# Fitting a minibinder to a sheet edge of TsaE

An exposed β-strand offers backbone hydrogen bonds, but a partner must also suit the side chains around it, here a mix of acidic groups, aromatic rings and nonpolar loop residues. This site belongs to TsaE, a tRNA threonylcarbamoyladenosine biosynthesis protein from Bacillales, and its partner is a 65-residue minibinder.

Target sequence: MTPLTRTPASCRPLTGEKGETNTDTSIYTFLSNDERDTARLAEQLAGLMEPGTVVTLDGDLGAGKTRFSQAVARALGVPGIVNSPTFTIIKEYEGDRLPFYHMDVYRISELEAGELGLDDYFFGEGVTLVEWAELIPGLLPADYLAIRLNRTGDTERTIELMPHGELYEHWCKRLKENGTIL

Starting binder: MIIEAPTYREVRRWVREYARSQGLRPRIYRLLDNKIIAYLYDPSDGGGSYERFLFLVEDLRELLQ

The two are predicted to dock like this:
Amino acid sequence: MTPLTRTPASCRPLTGEKGETNTDTSIYTFLSNDERDTARLAEQLAGLMEPGTVVTLDGDLGAGKTRFSQAVARALGVPGIVNSPTFTIIKEYEGDRLPFYHMDVYRISELEAGELGLDDYFFGEGVTLVEWAELIPGLLPADYLAIRLNRTGDTERTIELMPHGELYEHWCKRLKENGTIL
Amino acid sequence: MIIEAPTYREVRRWVREYARSQGLRPRIYRLLDNKIIAYLYDPSDGGGSYERFLFLVEDLRELLQ
């Protein structure tokens, strides 16, 4: 009988049971002294981005989320940023090699966000950056890179990266190995 | 002549296909009130010229019930 040929939920990952301390609930840190430092992180991440990339961006008002988003857009080759119309939720841009989808869900509920068809972006061909993603935790894909901006001074920021999934764990390990993050 | 309001996916597809045919890059803003504003511009000329479109889209929630 062929019904037993279905893949069971206990299928093992290719990498197996690696007991690495740096892969268990990892939080990586980038210390930024100014906007150029913050832009440098955005540029390094943009260089790693590929179709289906999802990055969340959280932090208090004034923490630098917009500046970070603009740096990512610029690194992806999005031509100059024009002010968006009032009440914009999702912005779709074309970069040099990848579409860039920039979302700000601050003004809507998770229920309302659920009506937007976000999977078309998350599993599409572009890069998705979601500001205030902590407001829609049930809608996020399983794999994404969470970024939190913490203001620590007038120009200083502590930027925390929390990878979810093997791709983003690999990104963070590469950035740590090259000295970008701690 | 009553034309059904397009869906978001239909508008997005049309804008992207039209932009590609014209050698332009689209910039699409999805607003609350079921509105889409699209700009089509040539990135190499600093955005000095562009085409702008406004679309009203169908609320898919009612169609998915």

All structures are predicted, and each outcome comes from comparing modelled interfaces, with nothing measured.

The binder's first strand pairs with target Ile89, Ile90 and Glu92, while its first helix presents arginines to nearby acidic residues. Every substitution is made in the binder, and each variant is built on and compared with the running best, initially the starting design.

## 1. What does Arg27 to Asn do?

It gives a better predicted binder, which becomes the running best. Both first-strand side chains rest against target Tyr93, but asparagine drops a hydrogen bond to the target's Pro79 backbone, and binder Arg16 loses its salt bridge to target Glu94. These losses do not explain the gain, though a smaller, neutral residue may fit more easily.

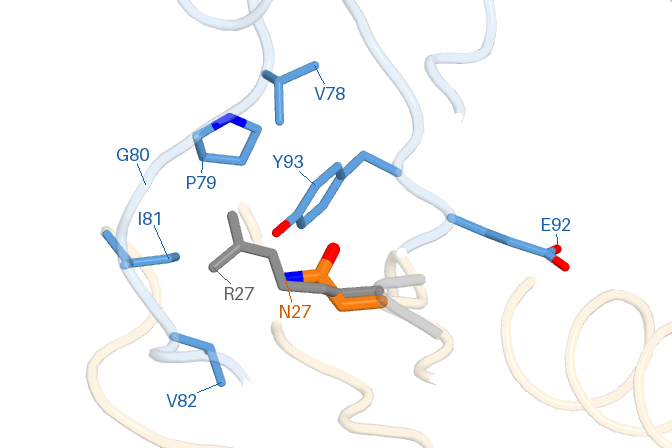
Arg27 to Asn, with the old side chain gray, the new one orange, and target residues including Pro79 and Tyr93 blue. The close-ups each come from a single predicted structure, whose polar contacts are dashed; the description keeps to bonds found in a majority of the models.

## 2. How does Arg30 to His fare?

The calculation is indifferent, so Arg30 stays. Histidine keeps the strand pairing with target Ile89 and Ile90 and the hydrogen bond to target Tyr121. It gives up target Leu116, but new contacts elsewhere, such as binder Arg12 against target Tyr121, may compensate.

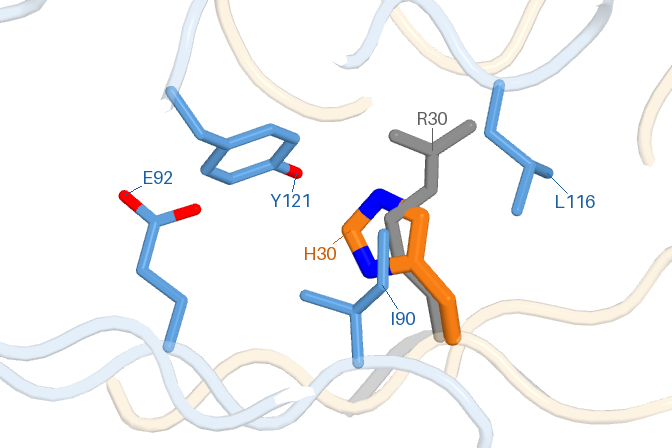
Arg30 to His beside target Ile90, Leu116 and Tyr121.

## 3. What follows from Arg30 to Asp with Leu60 to Val?

The pair is strongly disfavored by the calculation and is dropped. Arg30 lay in the paired strand, while Leu60, in the second helix, only grazed target Glu115; now the binder cannot be placed reliably. A carboxylate near an acidic surface is a plausible cause, but neither substitution is tested alone.

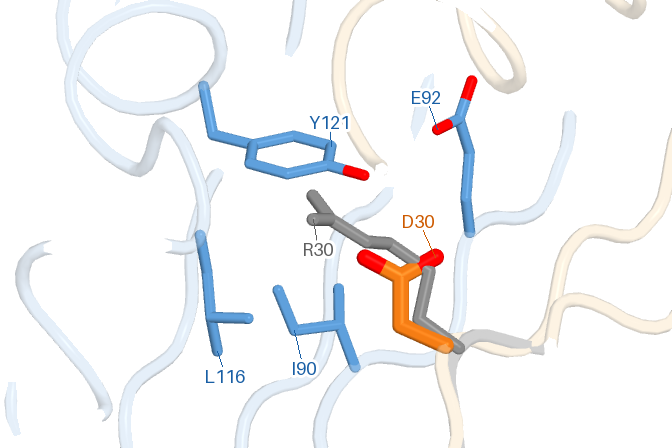
Arg30 to Asp near target Ile90, Glu92 and Leu116.

## 4. What is the effect of Tyr41 to Met?

This variant is a poorer predicted binder, so Tyr41 remains. From the second strand, tyrosine lies against target Pro79 and Ile81, whereas methionine meets target Val82 instead. A flat ring may cover this loop better than a flexible chain.

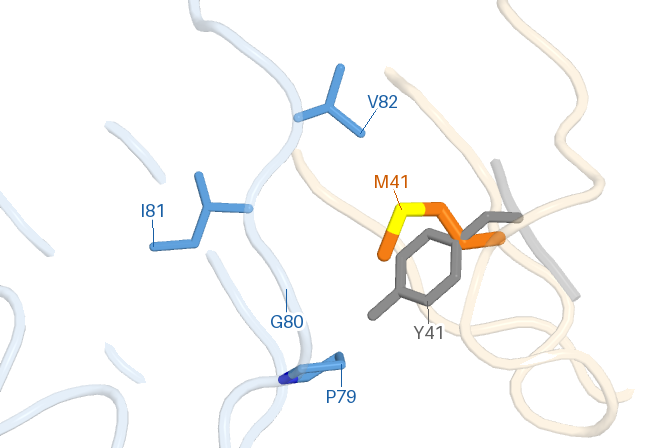
Tyr41 to Met by target Pro79, Ile81 and Val82.

## 5. How does Gly46 to Pro compare?

The calculation favors it, and Pro46 joins the running best. Glycine in this binder loop hardly reached target Ile81, while proline settles against target Pro79. The added nonpolar contact probably helps.

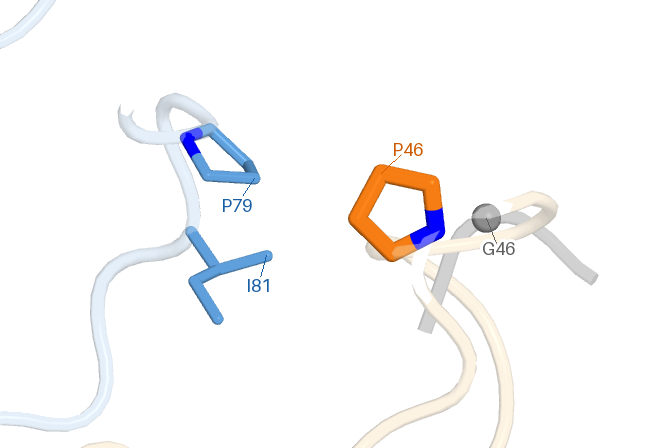
Gly46 to Pro with target Pro79 and Ile81.

## 6. What happens with Pro46 to Leu?

Predicted binding is about level, and Pro46 is kept. Leucine touches target Ile81 as well as target Pro79. The tie suggests that nonpolar surface matters more here than proline's rigidity.

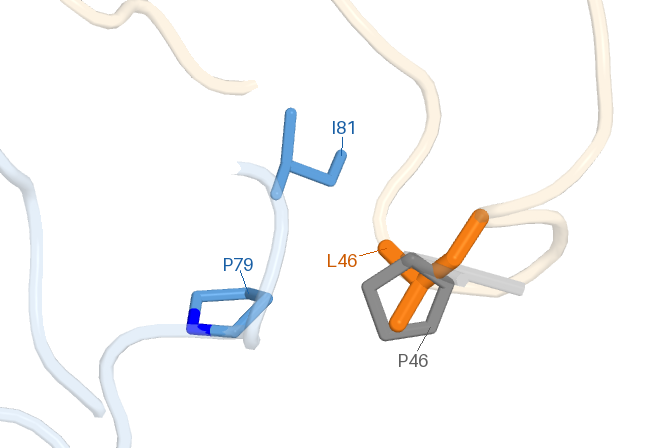
Pro46 to Leu beside target Pro79 and Ile81.

## 7. What does Arg25 to Lys do?

It makes little computed difference, so Arg25 stays. This first-strand arginine forms a salt bridge with target Asp96 and a hydrogen bond to the target's Glu94 backbone. Lysine merely brushes that glutamate, so these bonds seem dispensable, at least while the positive charge remains.

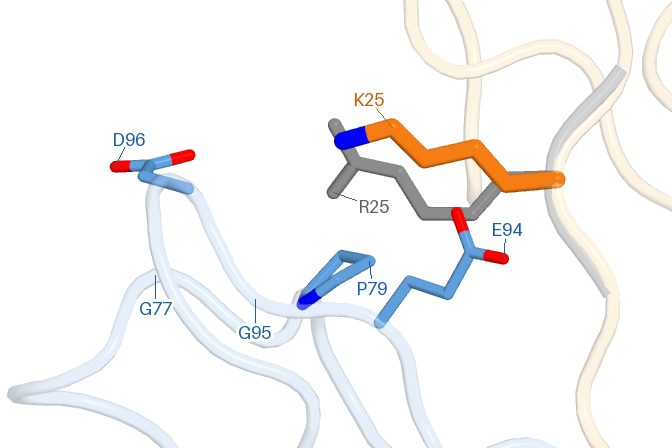
Arg25 to Lys near target Glu94 and Asp96.

## 8. How does Tyr29 to Phe fare?

The two are comparable predicted binders, and Tyr29 is retained. Either ring extends from the first strand onto target Ser84, Pro85, Thr88, Lys91 and Tyr93. The hydroxyl appears to add little in this design.

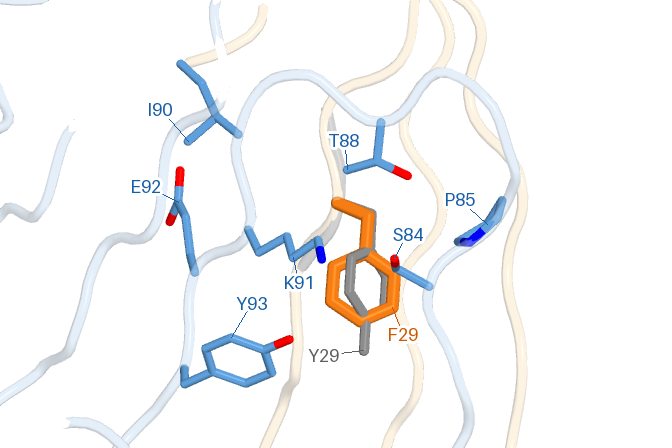
Tyr29 to Phe among target Pro85, Thr88, Lys91 and Tyr93.

## 9. What is the effect of Tyr8 to Arg?

The result is a far poorer predicted binder, and it is discarded. Tyr8, in the first helix, contacts and hydrogen-bonds to target Glu92 and Tyr121; with arginine, no dependable complex emerges. Despite the acidic surroundings, a charge may be hard to accommodate in the ring's place.

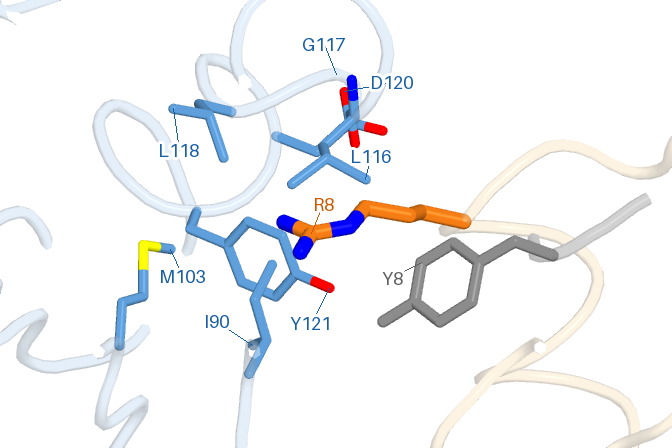
Tyr8 to Arg, overlaid on the earlier design's pose, near target Leu116, Asp120 and Tyr121.

## 10. How does Tyr39 to Phe compare?

The calculation has no clear preference, leaving Tyr39 in place. The second-strand tyrosine leans on target Pro85, while phenylalanine makes no lasting contact. That touch therefore seems minor.

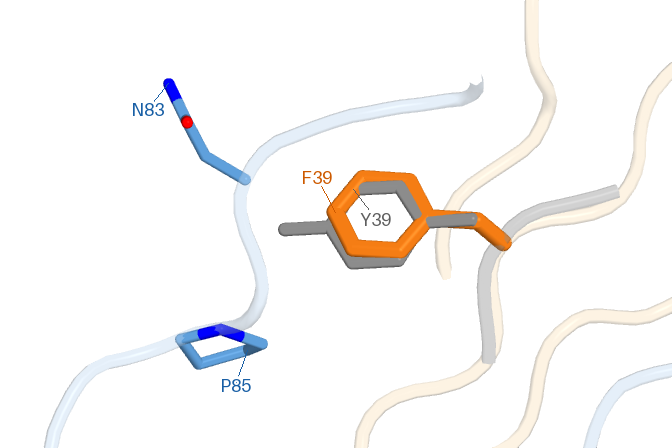
Tyr39 to Phe with target Asn83 and Pro85.

## 11. What follows from Arg16 to Gly with Leu31 to Glu?

Together they are heavily disfavored by the calculation, and neither is kept. Binder position 16 loses a faint contact with target Glu94. In the first strand, Glu31 retains leucine's contact with target Pro85 and adds target Phe87 and Thr88, hydrogen-bonding to the latter. The contacts do not explain the drop. Glycine might destabilize the first helix, or the more negative charge might suit this acidic site poorly.

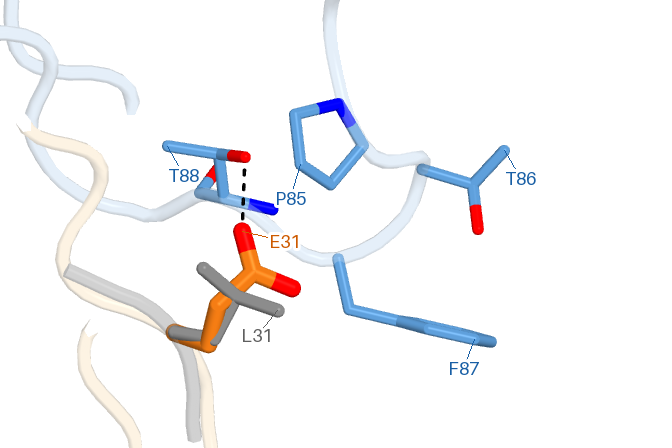
Leu31 to Glu beside target Pro85, Phe87 and Thr88.

## 12. What happens with Tyr8 to Asn?

Predicted binding is much poorer, so Tyr8 stays. The ring that met target Glu92 and Tyr121 is gone, and the binder's placement becomes uncertain. Since neutral asparagine fares like arginine, lost hydrophobic bulk is a likelier explanation than charge alone.

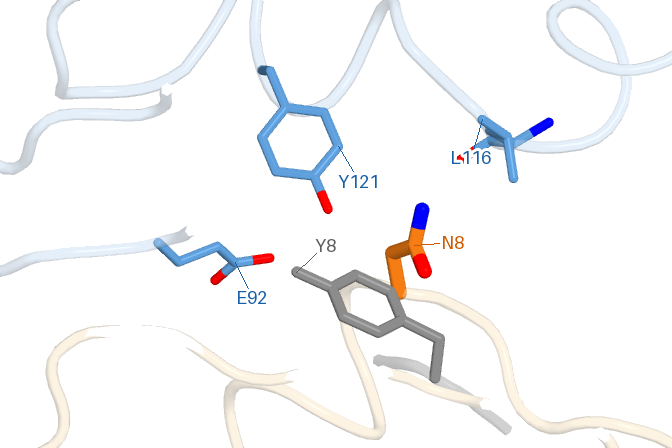
Tyr8 to Asn, overlaid on the earlier design's pose, with target Glu92, Leu116 and Tyr121.

## 13. What does Tyr8 to Leu do?

It roughly ties in the calculation and is not adopted. Leucine has no persistent contact with target Glu92 or Tyr121. Binder Arg12 gains a hydrogen bond to that tyrosine, while binder Arg9 loses its salt bridge to target Asp120. Position 8 thus seems to need hydrophobic bulk more than hydrogen bonds, perhaps to seat the helix.

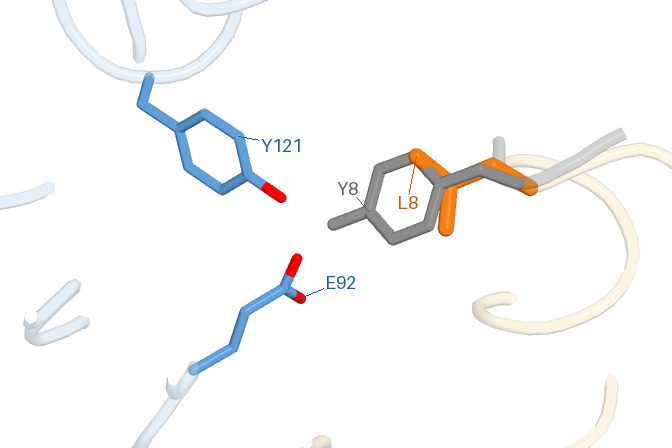
Tyr8 to Leu near target Glu92 and Tyr121.

## 14. How does Tyr50 to Leu fare?

Predicted binding is essentially unchanged, and Tyr50 remains. The loop tyrosine had no consistent partner on the target, whereas leucine reaches target Val82. An extra contact does not necessarily improve a design.

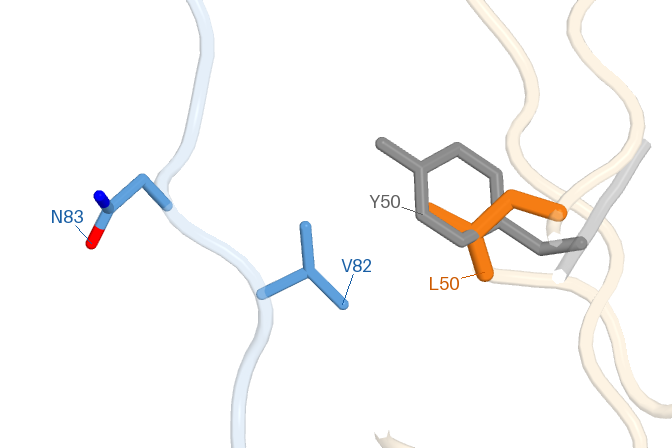
Tyr50 to Leu by target Val82 and Asn83.

## 15. What is the effect of Leu31 to Gly?

It is neither favored nor disfavored by the calculation, so Leu31 stays. Glycine gives up the packing against target Pro85 and only skims the surface. Binder Leu32 trades target Ile89 for target Ile108 and Glu112, a rearrangement that may offset the loss.

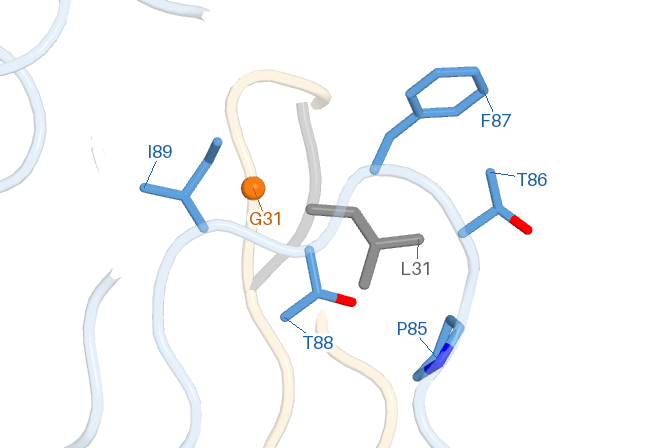
Leu31 to Gly near target Pro85, Phe87 and Ile89.

## 16. What follows from Arg16 to Lys with Leu32 to Pro?

This variant is a better predicted binder, and both substitutions enter the running best. Where Arg16 scarcely met target Glu94, Lys16 forms a salt bridge from the helix to target Glu92. In the first strand, Pro32 keeps leucine's contact with target Ile89 and adds target Phe87; proline often stacks well on aromatic rings. Binder Tyr29 also gains a hydrogen bond to the target's Val82 backbone. Either substitution, or both, could be responsible.

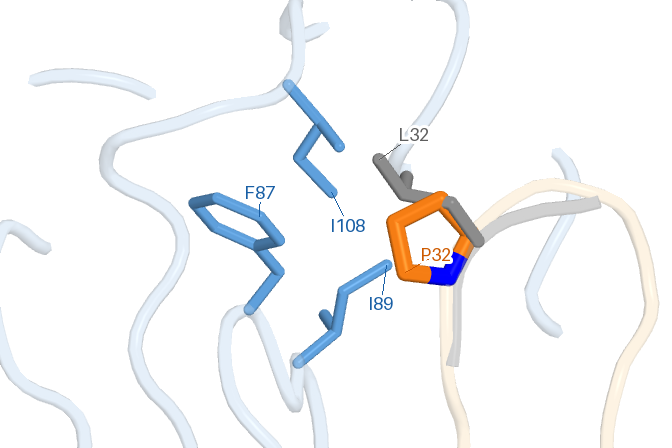
Leu32 to Pro with target Phe87, Ile89 and Ile108.

## 17. How does Tyr41 to Glu compare?

The calculation disfavors it, and Tyr41 is kept. Glutamate leaves target Pro79 and only grazes target Val82, while binder Arg25 and Pro46 lose packing against target Glu94 and Gly80, respectively. As with methionine, removing the ring from the target's proline may be the cost.

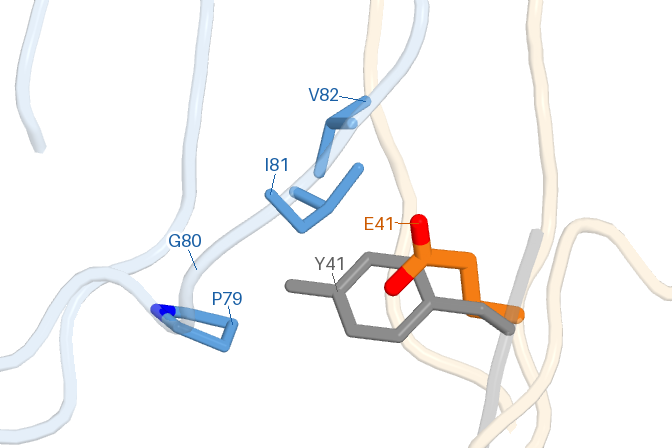
Tyr41 to Glu beside target Pro79, Gly80 and Val82.

## 18. What happens with Asn27 to Arg?

It yields a far poorer predicted binder, so Asn27 stays. Asparagine sat against target Tyr93, and restoring arginine leaves no trustworthy docking arrangement. The starting design accommodated arginine, so the intervening substitutions may have left it less room, although the contacts cannot confirm this.

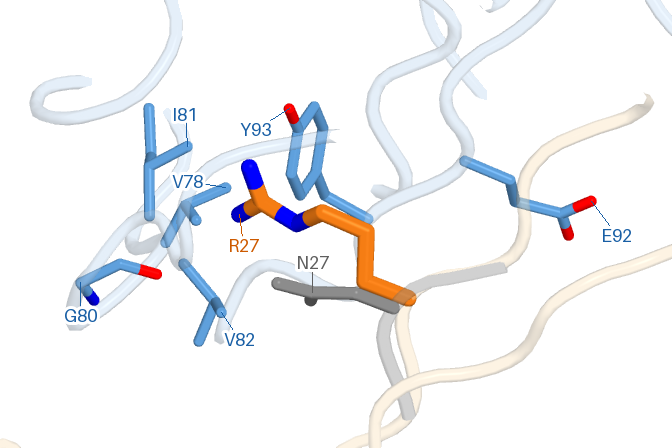
Asn27 to Arg, overlaid on the earlier design's pose, near target Ile81, Val82 and Tyr93.

## What this target wants from a binder

The best design overall carries Arg16 to Lys, Arg27 to Asn, Leu32 to Pro and Gly46 to Pro. It is a far better predicted binder than the start, with a confidently modelled interface.

Final binder: MIIEAPTYREVRRWVKEYARSQGLRPNIYRLPDNKIIAYLYDPSDPGGSYERFLFLVEDLRELLQ

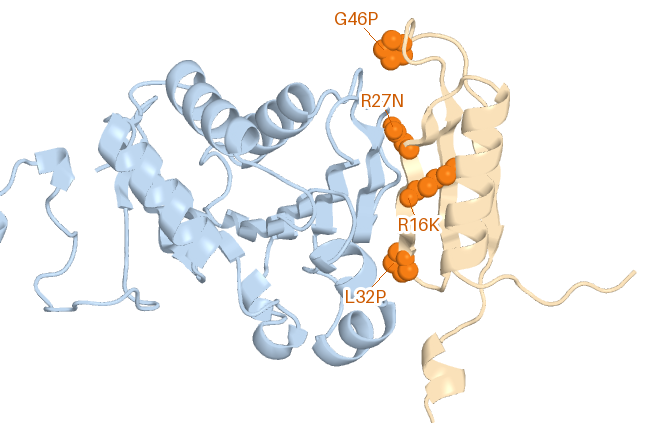
The final complex, with the target pale blue, the binder pale orange and side chains that differ from the start as orange spheres.

The predictions favor a binder strand that pairs through Ile28 and Arg30 with the target's sheet edge. Along it, they prefer asparagine to arginine at 27 and accept tyrosine or phenylalanine at 29 and arginine or histidine at 30. On the binder's first helix, basic residues at 9, 12 and 16 meet target Asp120 and Glu92, and Lys16 is favored together with Pro32, which rests on target Phe87. Binder position 8 does best with tyrosine or leucine. Around target Pro79, the preference is for tyrosine at binder position 41 and proline or leucine at 46. Binder positions 25, 31, 39 and 50 each tolerate some change.

In the binder, the predictions argue against arginine or asparagine at 8, arginine at 27, and methionine or glutamate at 41. They also suggest caution with acidic residues at 30 and 31, though each is disfavored only in company with a second substitution.